Q: The target is a SnoaL-like domain-containing protein: MTTTTRTDLEIVSGLYEAFGVRDLDTIRAAIAPDFTMTQTDRLPWGGTHRGPDGFFGFLGTLLSHLEPTLEIEALYDAGDHIVEVGHTTGTVLAHGNTFRLREIHTWTLRDGLVTSYHVYVDTPAMTAALRGETVTAE

The starting binder is a nanobody, numbered sequentially: QVQLVESGGALVQPGGSLRLSCAASGFTLSGFNVRWYRQAPGKEREWVAGMNVDWGLTSYEDSVKGRFTISRDDARNTVYLQMNSLKPEDTAVYYCNVPKNRSYWGQGTQVTVSS

Predicted structure:
Amino acid sequence: MTTTTRTDLEIVSGLYEAFGVRDLDTIRAAIAPDFTMTQTDRLPWGGTHRGPDGFFGFLGTLLSHLEPTLEIEALYDAGDHIVEVGHTTGTVLAHGNTFRLREIHTWTLRDGLVTSYHVYVDTPAMTAALRGETVTAE
Amino acid sequence: QVQLVESGGALVQPGGSLRLSCAASGFTLSGFNVRWYRQAPGKEREWVAGMNVDWGLTSYEDSVKGRFTISRDDARNTVYLQMNSLKPEDTAVYYCNVPKNRSYWGQGTQVTVSS
């Protein structure tokens, strides 16, 4: 018998692994139907996105602007949330400039499915990068 | 020589439809992400729609969602933007863009939506 029960931390860690290999089916299966995600609407991919289709709409828009890599520095089980701390690095596709910016993700889960995802980034620095500046922020 | 040529822009009435084409030459388009941008007079060029081949995702700017559809025909080495339910605010020069080692742009095609 090979049955395992995954913690919320293990589920979120598995999502980051699935992102790394572009496993859409695994990602979709982990997202609750009442899922929401948010990022500031000051960014082209921001606002509130609902359900698995909302998540992939957000991702598709982001990937039309950036070629990013997520550098995860820490992943915490904070009780009510799973918290990811790290940097987002990459290239702005329209201009070819680069960025490396502080980011934080927070996740909530219910019954092993993700119910919310919030993304925080240094928004003034990201906005400058989108205009063509090469930016680095701690 | 890598070249992108947009075509299909025209004058249409509000509510009308147009299909824009972006023909690529000098490389095979099928392995590359493609994006459509537009630029209205006196405004900055803005992103409209994109295709990401690595993820198999398409995406649209909020104001065109449900009205515009990006597609590709690899046999013709061409990307399309189907534009339905056109509005005066869609008036712009439309550009296709392919990111390679450097970004390549077409010369654009004018879309005018006016009664």

A: Every structure and binding effect described here is computed rather than measured.

Q: Binder S30 in CDR1 and V53 in CDR2 have no lasting contact with the target. What happens to binding when the binder carries S30D and V53S?

A: Binding is predicted to improve, and this variant becomes the parent sequence. Neither new residue engages the target, but binder D54 gains a salt bridge to target R22, so the benefit may be indirect.

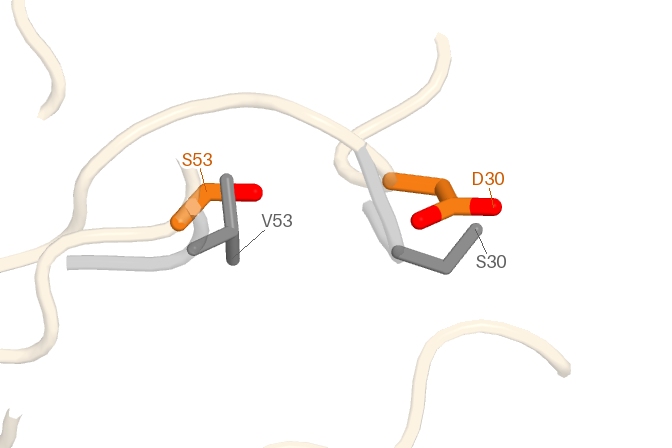
S30D and V53S, with old side chains gray and new ones orange; target residues, otherwise blue, are too distant to appear. Each close-up shows one of several predicted models, with close polar atoms joined by dashes; a bond that most other predictions lack is treated as absent in the text.

Q: Binder F32 in CDR1 has no stable contact, while P99 in CDR3 rests on target L93. Say what F32L and P99G do to the interaction.

A: They tighten the predicted interaction, and both are kept. L32 stays uninvolved and G99 only grazes L93. Binder R35 trades its hydrogen bond to target S64 for packing. These contacts don't explain the gain.

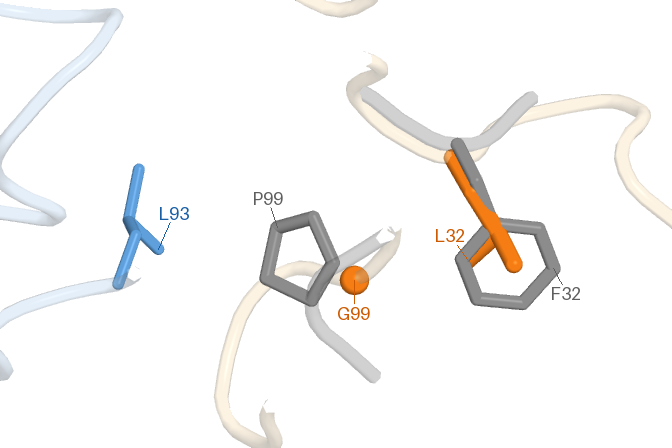
P99G and F32L, with target L93.

Q: Binder N52 lies against target L63, and K100 brushes target E67 and L93. Is the interaction likely to be reinforced by N52Q and K100L?

A: No, it is expected to be undermined, so the parent sequence stands. Q52 keeps L63 and adds a hydrogen bond to target S64, while L100 disengages. Binder S103 and W105 lose their hydrogen bonds to the backbone of target A94, which may outweigh the addition.

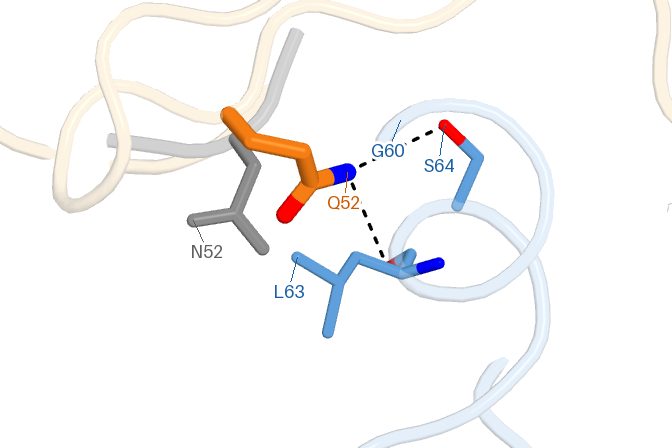
N52Q, with target G60, L63 and S64.

Q: Binder R35 leans on target S64 and L93, and L57 on target F56, L59 and G60. What do R35H and L57G do to binding?

A: They greatly weaken predicted binding and are dropped. No reliable complex emerges. Glycine plausibly removes hydrophobic cover from the target helix, though its effect can't be separated from the histidine's.

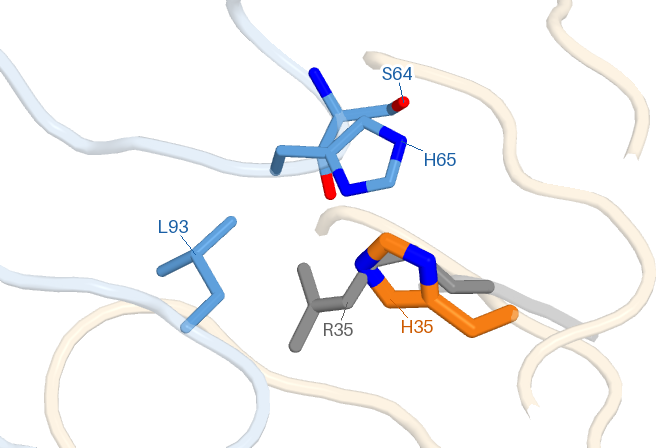
R35H, with target S64, H65 and L93.

Q: Binder N52 touches target L63, while S103 hydrogen-bonds to the backbone of target L93 and A94 and meets H95. Would N52F with S103R be considered affinity-maturing?

A: No, predicted affinity erodes sharply, and neither is kept. F52 contacts target G60 and L63, but R103 merely skims target G96. Losing serine's hold on the target loop may cost more than a new salt bridge from binder R35 to target E67 repays.

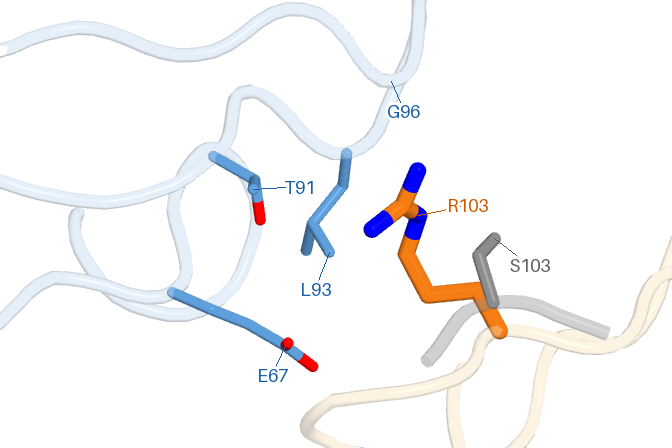
S103R, with the old binder overlaid on the new pose, and target E67, T91, L93 and G96.

Q: In CDR2, binder G50 just reaches target S64, and S59 hydrogen-bonds to S64 and the backbone of target G60. What happens to binding with G50I and S59M?

A: Binding is predicted to deteriorate badly, so the parent sequence stays. I50 presses on S64 and M59 on G60, but serine's hydrogen bonds vanish and the binder shifts. The larger side chains probably crowd a close approach to the helix.

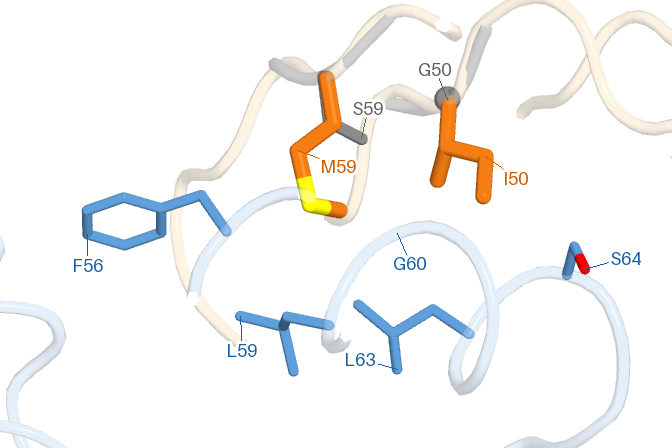
S59M and G50I, with the old binder overlaid on the new pose, and target F56, L59, G60, L63 and S64.

Q: Binder L57 covers target F56, L59 and G60, and S59 bonds to target G60 and S64. Say what L57V and S59T do to the interaction.

A: They loosen the modelled interaction drastically and are discarded. With no trustworthy bound structure, the cause is uncertain. Both mutations look conservative, but each branches next to the backbone, which may fit poorly against the helix.

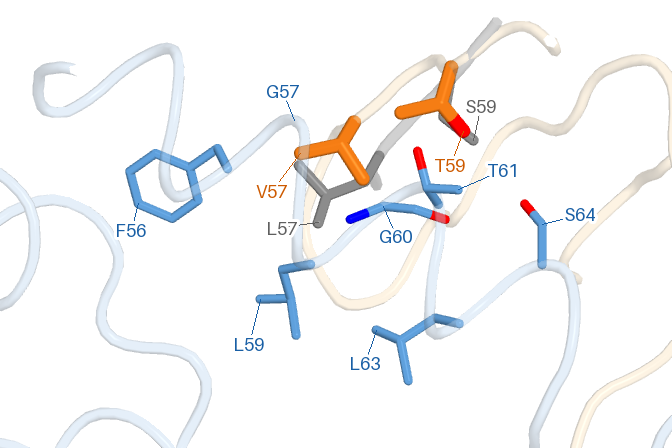
S59T and L57V, with target F56, L59, G60, T61 and S64 among those shown.

Q: Starting from those same helix contacts at binder L57 and S59, is the interaction likely to be reinforced by L57A and S59Y?

A: No, it is predicted to be severely undermined, and the parent sequence is unchanged. The binder can't be placed with confidence. Alanine presumably lacks leucine's reach, while tyrosine may be too large for serine's place.

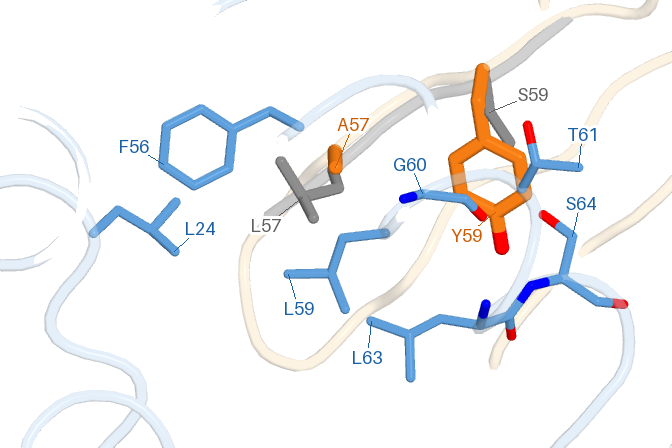
S59Y and L57A overlaid on the earlier pose, with target residues including F56, L59, G60 and S64.

Q: In CDR1, binder V34 makes no persistent contact, and R35 sits against target S64 and L93. What do V34M and R35N do to binding?

A: They strengthen predicted binding, giving a new parent sequence. M34 stays out of the interface, while N35 packs against S64 and hydrogen-bonds to its backbone. Binder N33 now bonds to target E67 and touches L93, and binder K100 settles against E67. The shorter asparagine may let its neighbours approach, although M34 could also contribute.

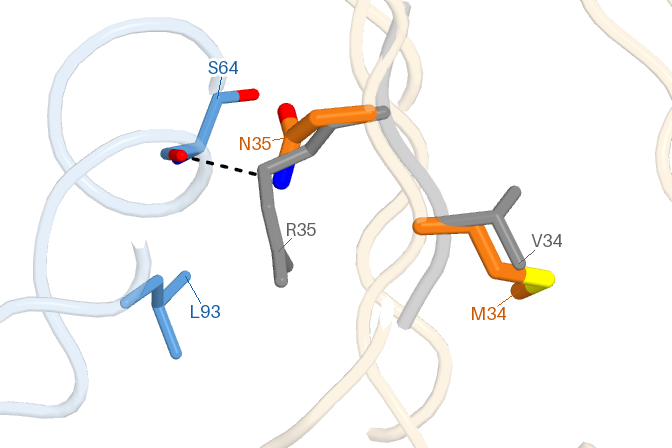
R35N and V34M, with target S64 and L93.

Q: In CDR3, binder N97 lightly touches target L93 and A94, whose backbone S103 hydrogen-bonds to. Would N97M with S103R count as affinity-maturing?

A: No, computed affinity erodes, and the variant is set aside. M97 contacts L93, and R103 contacts L93 and A94, but serine's hydrogen bonds disappear, as do those of binder N33 and N35. Packing seems a poor substitute for them.

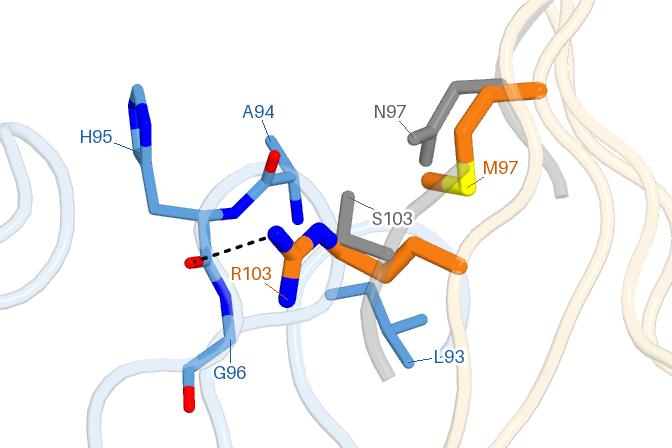
S103R and N97M, with target L93, A94, H95 and G96.

Q: Binder K100 rests against target E67, and N101 grazes target T91 and G96. What happens to binding with K100V and N101K?

A: Binding is expected to deteriorate, so neither carries forward. V100 scarcely reaches E67, and K101 only brushes G96. A long, positive side chain at binder position 100 probably suits the acidic E67 better than valine does.

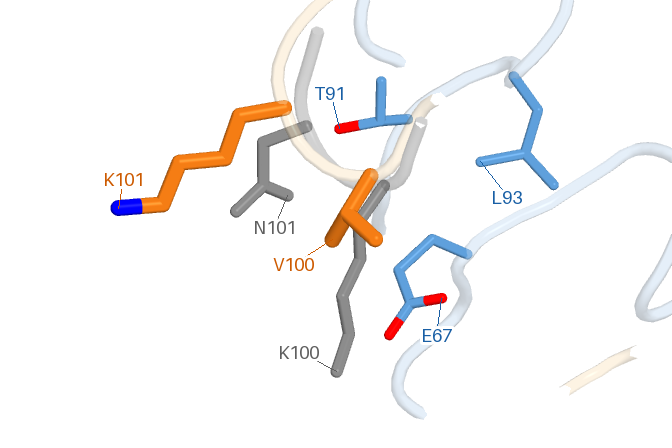
K100V and N101K, with target E67, T91 and L93.

Q: Binder D54 forms a salt bridge with target R22 but also lies near the like-charged target E67, which binder K100 touches. Say what D54K and K100V do to the interaction.

A: They loosen the predicted interaction, and the parent sequence remains. K54 still touches R22 without the salt bridge, and V100 has no lasting contact. Losing favorable charge pairings likely outweighs any relief of repulsion from E67.

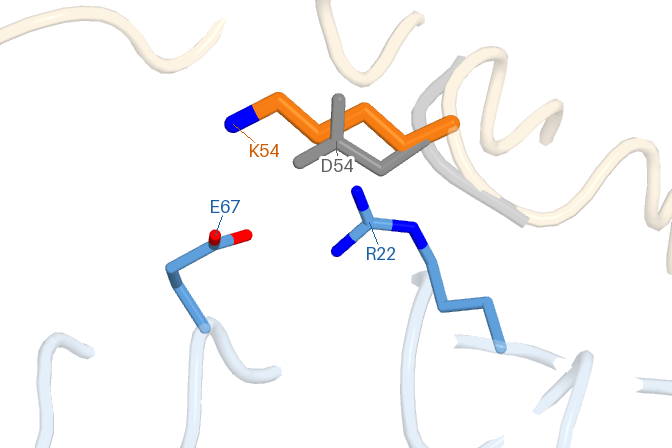
D54K, with target R22 and E67.

Q: Binder N35 bonds to the backbone of target S64, and D54 pairs with target R22. Are N35F and D54R likely to reinforce the interaction?

A: No, they are predicted to undermine it heavily, and both are dropped. F35 lies against target S64 and L93 without the hydrogen bond, and binder N33 loses its contacts. R54 puts positive charge beside R22. Repulsion and lost polar contacts probably add up.

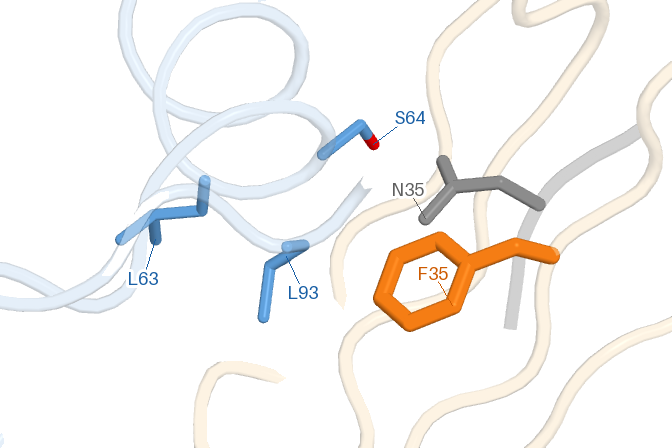
N35F, with target L63, S64 and L93.

Q: Binder W55 nestles among target F19, R22, L24, I27, L59 and L63, while S103 holds the backbone of target L93 and A94. What do W55M and S103W do to binding?

A: They weaken predicted binding severely and are not retained. There is no dependable complex to inspect. Methionine may underfill the largely hydrophobic pocket, and tryptophan is unlikely to reproduce serine's bonds to the loop.

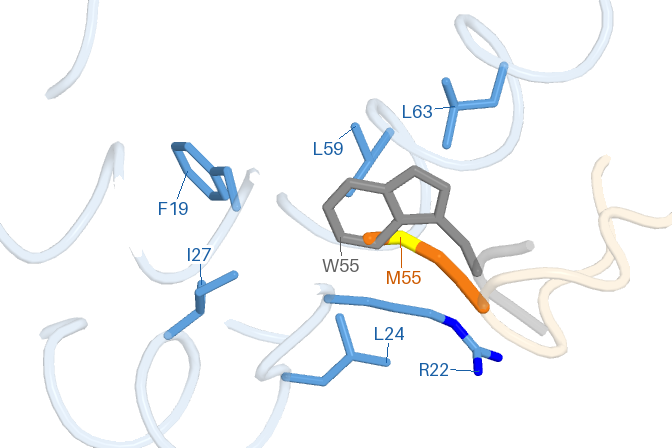
W55M, with target F19, R22, L24, I27, L59 and L63.

Q: Binder G50 skims target S64, and L57 now rests on target L59 and G60. Would G50Y with L57R be considered affinity-maturing?

A: No, expected affinity falls steeply, and the parent sequence holds. The binder's placement is unresolved. Tyrosine may crowd the helix, while arginine would bring charge to a nonpolar patch.

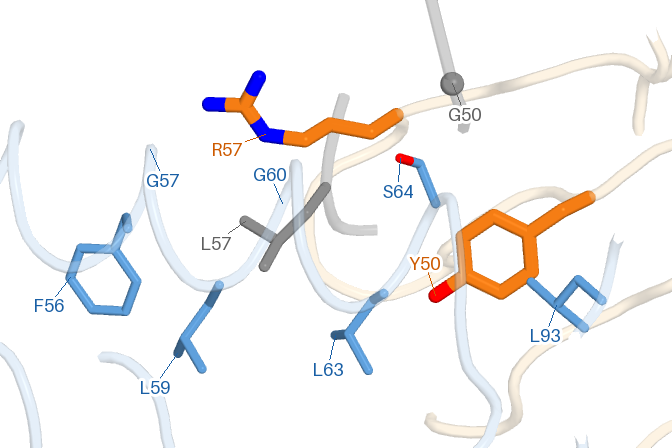
L57R and G50Y, with target residues including F56, L59, G60 and S64.

Q: Binder G50 and G99 make only glancing contact with target S64 and L93, respectively. What happens to binding with G50E and G99L?

A: Binding is predicted to deteriorate greatly, and the variant is discarded. No convincing bound arrangement appears. Either glycine may provide clearance or backbone flexibility that a larger residue removes.

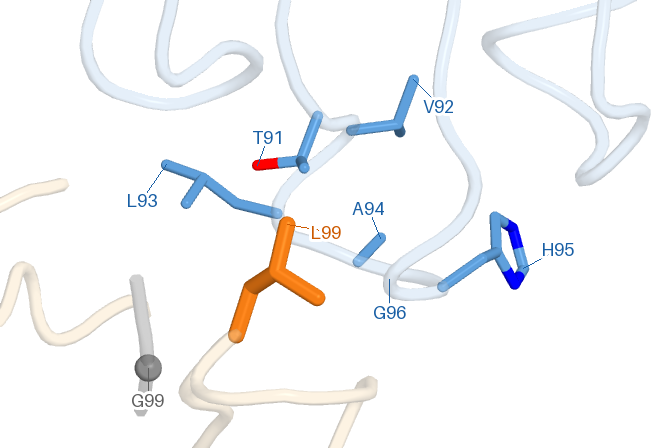
G99L overlaid on the earlier pose, with target T91 through G96.

Q: Which design comes out best overall?

A: The one carrying S30D, F32L, V34M, R35N, V53S and P99G, which has a confidently modelled interface and is predicted to bind far better than the start: QVQLVESGGALVQPGGSLRLSCAASGFTLDGLNMNWYRQAPGKEREWVAGMNSDWGLTSYEDSVKGRFTISRDDARNTVYLQMNSLKPEDTAVYYCNVGKNRSYWGQGTQVTVSS

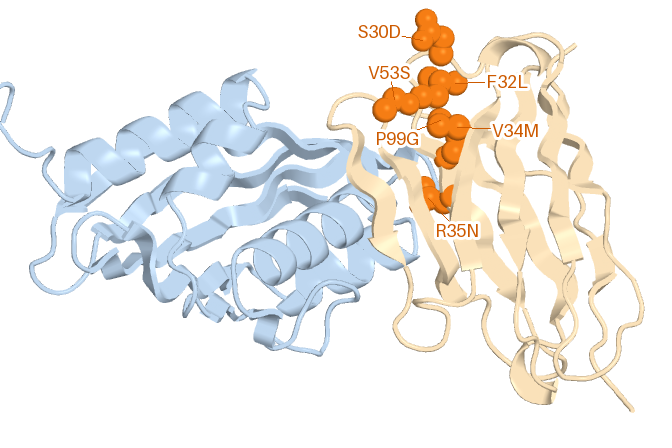
The whole final complex, with the target pale blue, the binder pale orange and side chains that differ from the start as orange spheres.

Q: What does this target want from a binder?

A: Against the target's helices, the predictions favor a large aromatic at binder W55, a leucine at 57, and framework W47 lying across target T61, S64 and H65. Small polar side chains complete that surface: binder N35 and S59 hydrogen-bond to the helix, and N52 meets target L63.

At the target loop, they favor binder S103 and W105 bonding to the backbone around target A94. Acidic binder D54 complements target R22, while binder N33 and K100 serve target E67.

Because the mutations come in pairs, individual roles remain inferences. Still, the predictions favor keeping binder positions 50 and 99 as glycine, and avoiding bulk at 52, 59 or 103, rings at 35, shorter or charged residues at 57, positive charge at 54 and nonpolar replacements at 100.